The target is a dUTPase-like domain-containing protein from the Terrabacteria group.

Target sequence: MLIDYWLVGEGSQPPERHQGAALDLKARLPGKGWRLVWGFARIPTGVALRIPEDAVVRLTGRSGNFLRGILVHDGLIETEFNGQEVCALIYCPWPRLIRHGQRIAQMWALPIDRQAFRESASPPEGLPPAKNGFGSTGI

Starting nanobody binder, numbered sequentially along the chain: EVQLVESGGGLVQAGGSLRLSCAASGSISNAELAGWYRQAPGKQRVVVASIIDDGSTSYSNSVKGRFTISRDNAKNTVYLQMNSLKPEDTAVYYCWLLFPNDAFYWGQGTQVTVSS

Predicted complex (target, then binder):
């Protein structure tokens, strides 16, 4: 499967591949400037996608940013968002400076099975016996 | 370790001006970001002004055009000039600094009260 991407918005920049399957997304900020984030923010990335029906794109944080207090909401981007600018939803527990062009998140594609879940009318047989909950709260 | 001490708060009539100062106990020349936030009783903090190391600034919509942040690296001091003050500007004002090694400092605050 292939995911088409293109640049949208003023100051948009191509995502970068370092190694592996993921692409680093860059913050797209007004006037190529900067933004203080303390709490929740939506950060545009300047990238739009066309995702085929047999794939999703996962958006995740970068581990170095997590340790520095830039927490990225894990997202699944599906066909219903095709053509819309990808945004990173972040939380910063204390003030963090976000600059235009900063690598703020990464994205990667996964094949999907749209039929992976079914409701069962009754519990399957052969399950292990239910455990008493006291063992985890004791010592 | 950097300690921050705010000063310049007080009681002022609506339409008046105040200049807040934030004196740092050490050099601020390598601070990546300096700013002011305010908190009124029972309300969440609001960042009102920020300035980065290249001198560019950002303001909340509620204070844009009325407040001006500046820094004087020689005096290790951050300023907030507040003009055209309104009763809704009444709060404790805190300065803060962020350094490149993620060191984050803030002061004990200074009270600003704007009477109608």
């Amino acid at each position: 499967m292939l995911i088409d991407y293109w640049l949208v918005g003023e100051g948009s920049q191509p995502p970068e591949r370092h190694q592996g399957a993921a692409l680093d997304l860059k913050a797209r900020l007004p006037g190529k400037g900067w933004r203080l984030v303390w709490g929740f923010a939506r950060i545009p990335t300047g990238v739009a996608l066309r995702i085929p029906e047999d794939a999703v794109v996962r958006l995740t944080g970068r581990s170095g940013n997590f340790l520095r207090g830039i927490l990225v909401h894990d997202g699944l981007i599906e066909t219903e968002f095709n053509g819309q600018e990808v945004c990173a939803l972040i939380y910063c527990p204390w003030p963090r400076l976000i600059r235009h062009g900063q690598r703020i998140a990464q994205m990667w594609a996964l094949p999907i099975d749209r039929q992976a879940f079914r409701e069962s009318a009754s519990p399957p047989e052969g399950l292990p016996p239910a455990k008493n909950g006291f063992g985890s709260t004791g010592i | 370790e950097v300690q921050l001490v705010e000063s310049g708060g007080g009681l002022v009539q609506a339409g008046g001006s105040l200049r807040l100062s934030c004196a740092a106990s050490g050099s601020i020349s390598n601070a990546e970001l300096a700013g002011w936030y305010r908190q009124a009783p029972g309300k969440q903090r609001v960042v009102v002004a920020s300035i980065i190391d290249d001198g560019s600034t950002s303001y909340s919509n509620s204070v844009k055009g009325r407040f001006t942040i500046s820094r004087d690296n020689a005096k290790n001091t951050v300023y907030l000039q507040m003009n055209s003050l309104k009763p809704e500007d009444t709060a404790v004002y805190y300065c803060w600094l962020l350094f490149p090694n993620d060191a984050f400092y803030w002061g004990q605050g200074t009270q600003v009260t704007v009477s109608s």

All structures and outcomes here are computed rather than measured, so every statement about binding is a prediction.

With Ser50Leu and Ser56Glu in place in CDR2, the binder is predicted to roughly match the starting design, which remains the current lead. The edits replace small polar side chains with a hydrophobic one and an acidic one. Neither design has a reliable binding pose, so no contacts can be assigned.

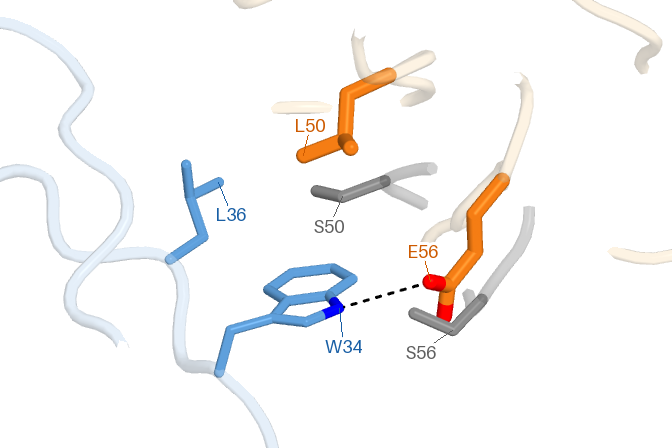
Ser50Leu and Ser56Glu with target Trp34 and Leu36; old side chains are gray, new ones orange and target residues blue. Throughout, dashed lines are the polar contacts of just the one model drawn; the discussion ignores those that don't recur across predictions.

When Asp53Asn and Ser58Tyr in CDR2 are applied with Leu98Tyr and Phe104Leu in CDR3, binding is expected to weaken. The variant loses a negative charge and gains bulky phenol rings, but without a dependable pose the cause is unknown.

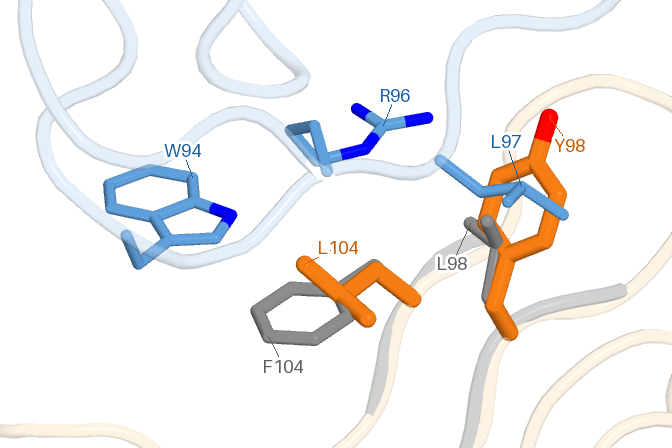
Phe104Leu and Leu98Tyr with target Trp94, Arg96 and Leu97, the old binder laid onto the new pose.

The CDR2 pair Asp53Thr and Thr57Ile is predicted to be about neutral for binding. Both edits make the loop less polar, yet its placement on the target stays uncertain.

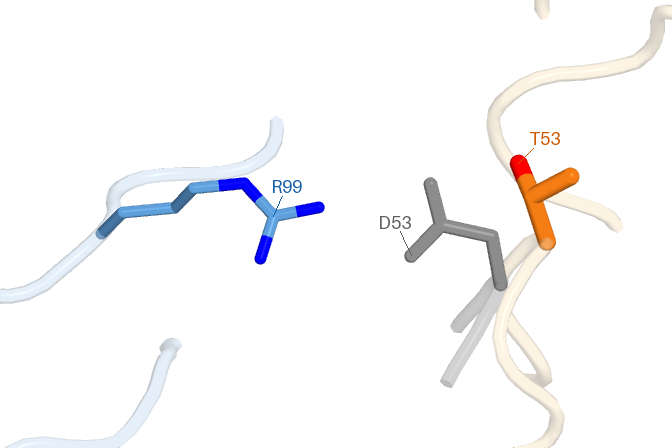
Asp53Thr with target Arg99.

In a variant carrying Ser50Arg, Ser56Ile, Thr57Asp and Leu98Tyr, affinity will probably decrease. Again there is no trustworthy pose to interpret. Leu98Tyr has now appeared in both weaker variants, which casts suspicion on a large ring there without isolating its effect.

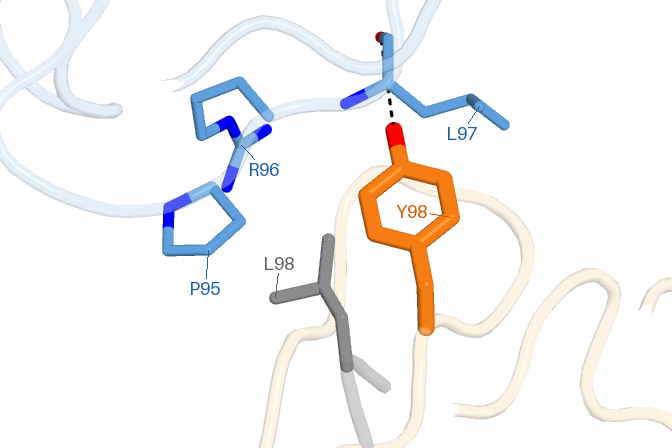
Leu98Tyr with target Pro95, Arg96 and Leu97.

For Leu33Met in CDR1 with Ile51Ser, Ser56Asn and Thr57Ala in CDR2, computed binding is essentially unaltered. A more flexible side chain at 33 and smaller ones at 51 and 57 leave the pose unresolved.

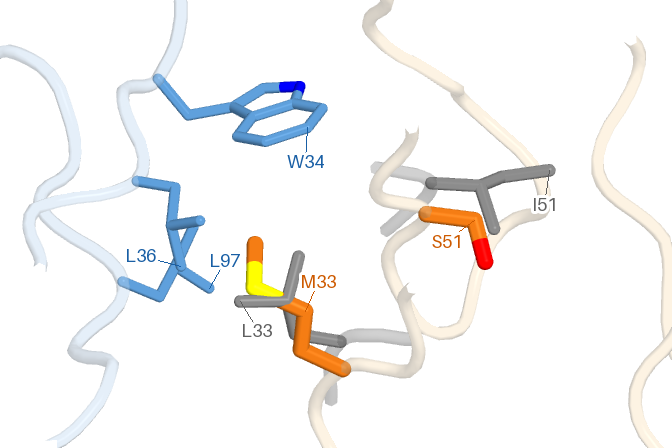
Leu33Met and Ile51Ser with target Trp34, Leu36 and Leu97.

Relative to the current lead, Ser50Gly, Ser56Thr, Ser58Leu and Trp96Val make the predicted interaction weaker. Trading the binder's CDR3 tryptophan for valine removes much hydrophobic surface, and glycine may loosen CDR2, but no contacts are available to test either idea.

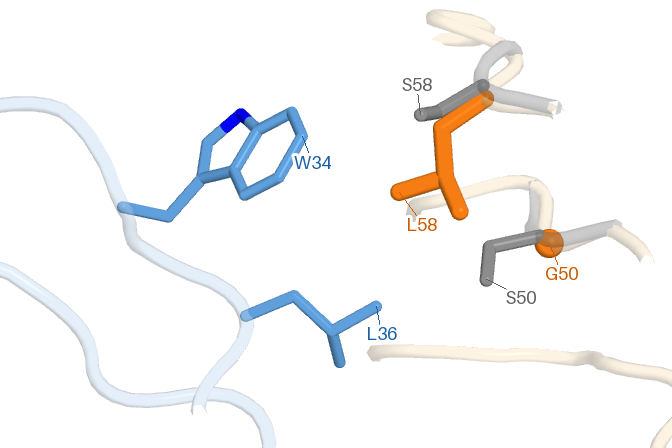
Ser58Leu and Ser50Gly with target Trp34 and Leu36, the old binder laid onto the new pose.

With Ser56Phe and Ser58Met in place, the binder is expected to perform about as well as the current lead. Adding hydrophobic bulk at these CDR2 positions is not enough to define a binding mode.

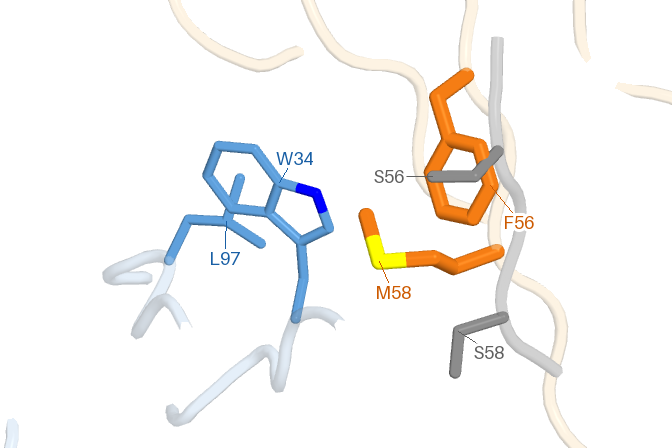
Ser58Met and Ser56Phe with target Trp34 and Leu97.

When Ile52Ala and Asp53His are applied, predicted binding persists largely unchanged. CDR2 gives up a branched hydrocarbon and an acid, with the pose uncertain before and after. A tie between such poorly placed designs says little about whether these residues could be useful.

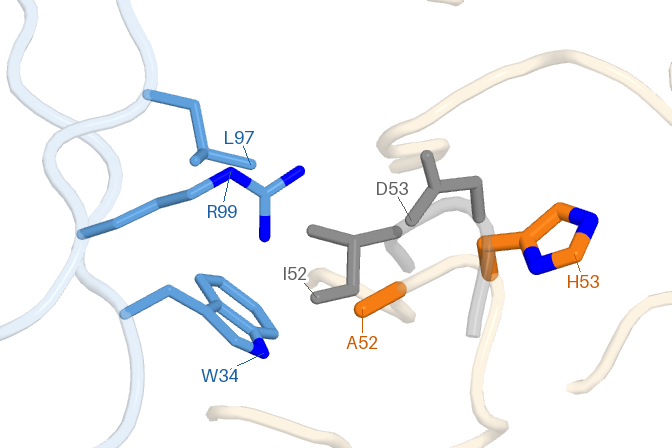
Ile52Ala and Asp53His with target Trp34, Leu97 and Arg99.

Ala34Met in the binder's CDR1, together with Asn101Asp in CDR3, is modelled as roughly neutral for binding. The added bulk and charge yield no convincing pose, and the starting design is still the current lead.

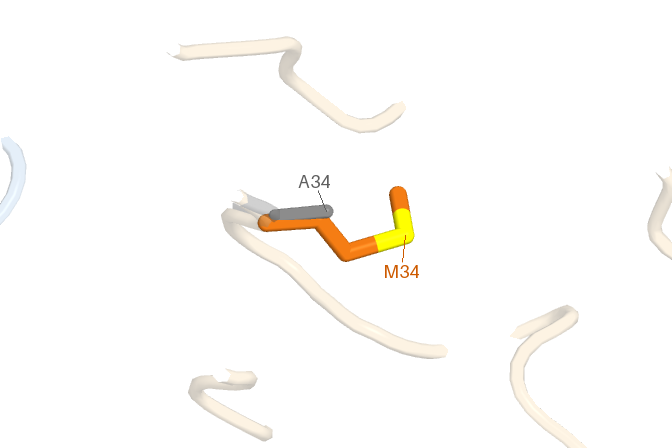
Ala34Met, with no target residue close enough to be drawn.

In a variant with Leu33Ala, Ser56Glu, Ser58Asp and Phe104Val, affinity will probably increase greatly. A well-defined pose appears. Binder Glu56 hydrogen-bonds to target Trp34, on a strand, and rests against it. Binder Asp58 also leans on that tryptophan and forms a salt bridge with target Lys32, in a loop. In CDR3, Val104 packs against target Trp94, while Ala33 makes no lasting contact.

The acids plausibly suit this patch because their carbon atoms can lie against an aromatic ring while their carboxylates find polar partners. No edit earns the credit alone, and Ser56Glu brought no gain earlier alongside Ser50Leu. All four edits are carried forward in the new current lead.

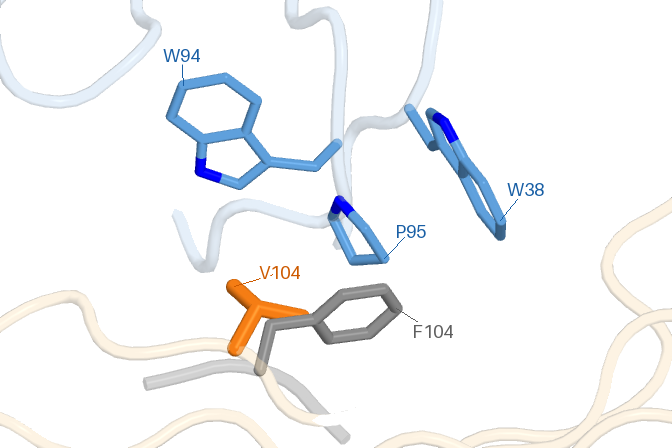
Phe104Val with target Trp38, Trp94 and Pro95.

For Ile52Val, Asp53Glu, Asp58Ser and Asp102Glu, computed binding is weaker. Binder Val52 keeps the isoleucine's packing against target Trp34 and Leu97, and Glu53 keeps the salt bridge to target Arg99. Ser58 still touches target Trp34 but cannot pair charges with Lys32.

In CDR3, binder Asp102 packs against and forms salt bridges with target Arg68, in a helix, and Arg96, on a strand. The longer Glu102 retains the packing and the Arg68 bridge, but trades the Arg96 bridge for a backbone hydrogen bond. Lost charge pairing is a likely cause of the decline, and the edits are dropped.

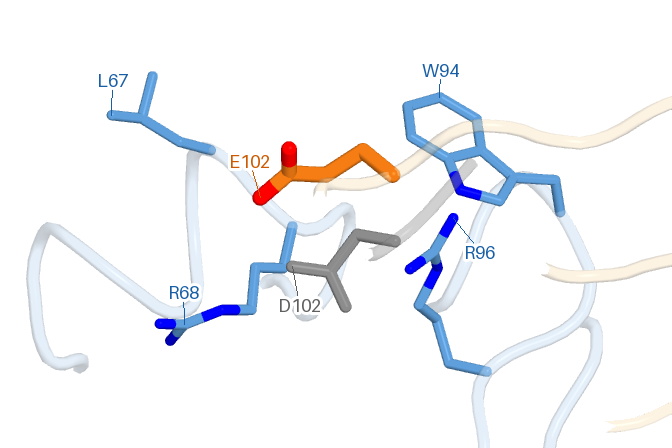
Asp102Glu with target Leu67, Arg68, Trp94 and Arg96.

Relative to the current lead, Ile52Met, Trp96Tyr, Leu98Met and Val104Leu make the predicted interaction far weaker. The pose is no longer reliable. Each replaced residue supplies packing in the current lead: Ile52 against target Trp34 and Leu97, Trp96 against target Leu36 and Pro95, Leu98 against target Arg96, and Val104 against target Trp94. The substitutions look conservative, so their joint effect suggests that shape matters here as well as hydrophobicity.

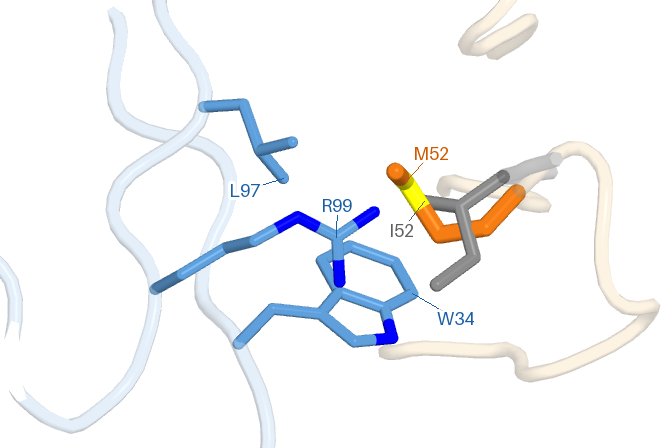
Ile52Met with target Trp34, Leu97 and Arg99.

With Glu32Phe, Ser50Asp, Thr57Ala and Asp102Ser in place, the binder is predicted to fall far short of the current lead. It loses its defined pose. Before the edits, binder Glu32 in CDR1 lies against target Leu97, while Ser50 and Thr57 only graze target Leu36 and Trp34, respectively. Serine at 102 cannot sustain the salt bridges to target Arg68 and Arg96, and aspartate at 50 would put a charge beside a leucine. Either could be costly.

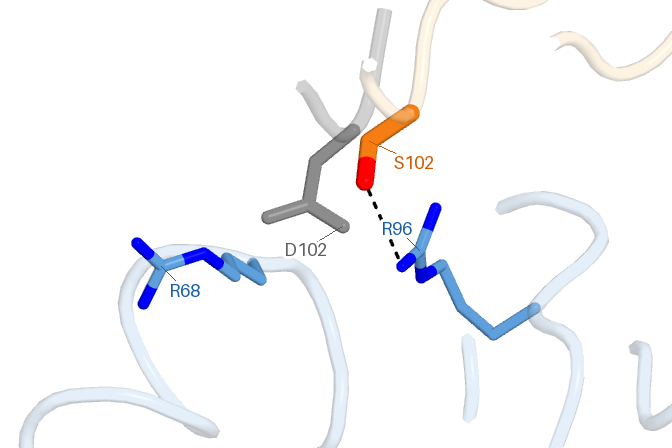
Asp102Ser with target Arg68 and Arg96.

When Ser50Leu and Asp54Ser are applied, binding is expected to strengthen. Where serine only brushed target Leu36, binder Leu50 packs against both Leu36 and Trp34, and the binder's framework Val47 now meets Leu36 too. Position 54 has no steady contact in either form.

Better filling of this hydrophobic patch is the likeliest explanation, though Asp54Ser may contribute. Ser50Leu gave no gain in the first variant, so its value may depend on the edits acquired since. Both edits join the current lead.

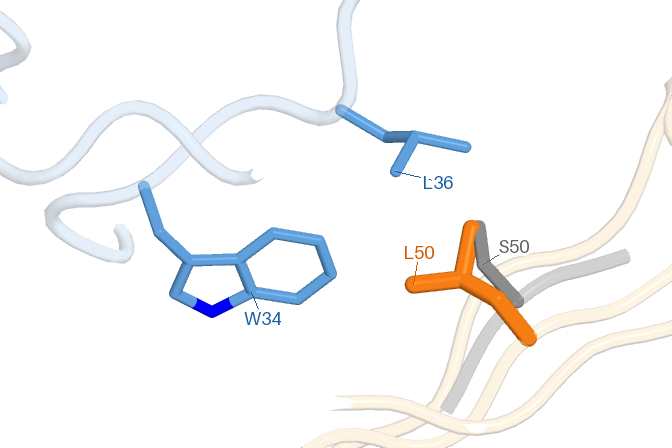
Ser50Leu with target Trp34 and Leu36.

The combination of Ala33Leu, Asp58Ser, Asn101Asp and Val104Leu is predicted to be strongly unfavorable for binding. The model can no longer place the binder with confidence. Asp58Ser removes the charge that pairs with target Lys32, and Val104Leu enlarges the side chain resting on target Trp94. Binder Ala33 and Asn101 have no persistent contacts to lose, although restoring leucine at 33 could affect loop shape. Asp58Ser and Val104Leu have each appeared in an earlier weaker variant, always with other edits.

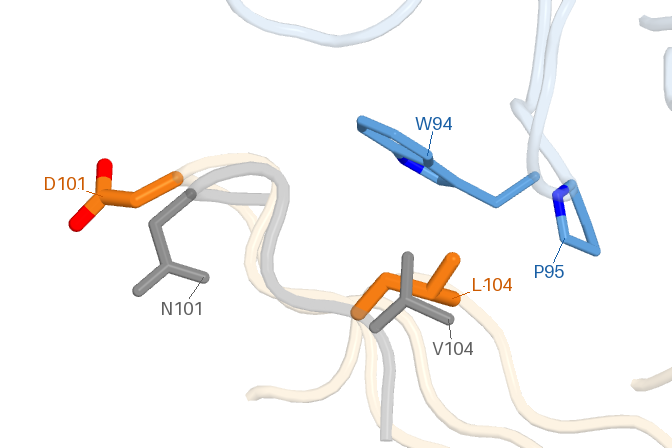
Val104Leu and Asn101Asp with target Trp94 and Pro95.

In a variant with Ile52Phe and Leu98Val, affinity will probably decrease sharply. The pose becomes uncertain once more. Phenylalanine may be too bulky where binder Ile52 fits against target Trp34 and Leu97, and valine may be too short to replace binder Leu98 against target Arg96. The two effects cannot be separated.

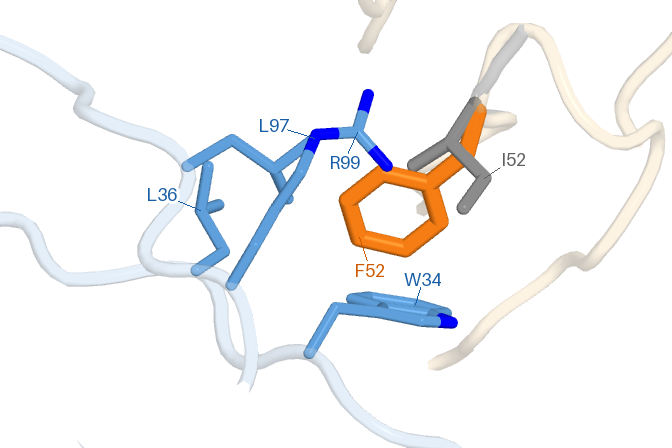
Ile52Phe with target Trp34, Leu36, Leu97 and Arg99, the variant laid onto the earlier design's pose.

For Ala31Val in CDR1 and Pro100Tyr in CDR3, computed binding is tighter. Neither position holds a steady contact before or after, so direct interactions do not explain the gain. However, binder Glu32 acquires a salt bridge with target Arg99, perhaps because the edits adjust the loops around it. Both edits are kept.

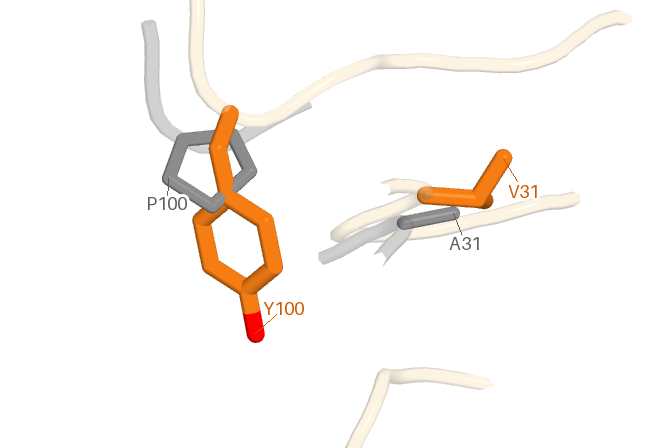
Ala31Val and Pro100Tyr, with no target residue close enough to be drawn.

This variant is the best overall, with a confident modelled interface and far stronger predicted binding than the start. It carries Ala31Val, Leu33Ala, Ser50Leu, Asp54Ser, Ser56Glu, Ser58Asp, Pro100Tyr and Phe104Val.

Final sequence: EVQLVESGGGLVQAGGSLRLSCAASGSISNVEAAGWYRQAPGKQRVVVALIIDSGETDYSNSVKGRFTISRDNAKNTVYLQMNSLKPEDTAVYYCWLLFYNDAVYWGQGTQVTVSS

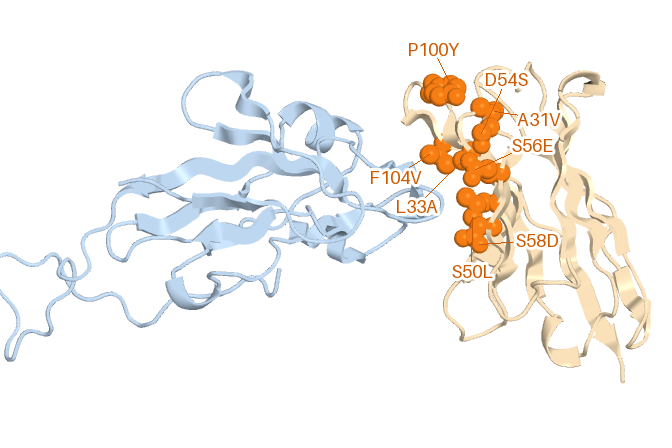
The whole final complex, with the target pale blue, the binder pale orange and side chains that differ from the start as orange spheres.

The predictions favor a binder that covers this target's hydrophobic surface with closely fitting side chains. Binder Leu50 and Ile52 cover target Trp34 and, respectively, Leu36 and Leu97. In CDR3, Trp96 meets target Leu36 and Pro95, Leu98 lies against target Arg96, and a compact Val104 sits on target Trp94 and Pro95. The binder's framework contributes as well, with Tyr37, Arg45, Val47 and Trp106 all packing against target Trp38.

They also favor acids facing the target's basic residues: binder Glu32 and Asp53 for target Arg99, Asp58 for target Lys32, and Asp102 for target Arg68, with a backbone hydrogen bond to Arg96. Binder Glu56 adds hydrogen bonding and packing at target Trp34.

The changes to avoid, judging from variants with several edits at once, are removing the acid at binder position 58 or 102, placing a charge at 50, and reshaping the packing residues at 52, 96, 98 and 104, where even similar side chains accompany weaker predicted binding.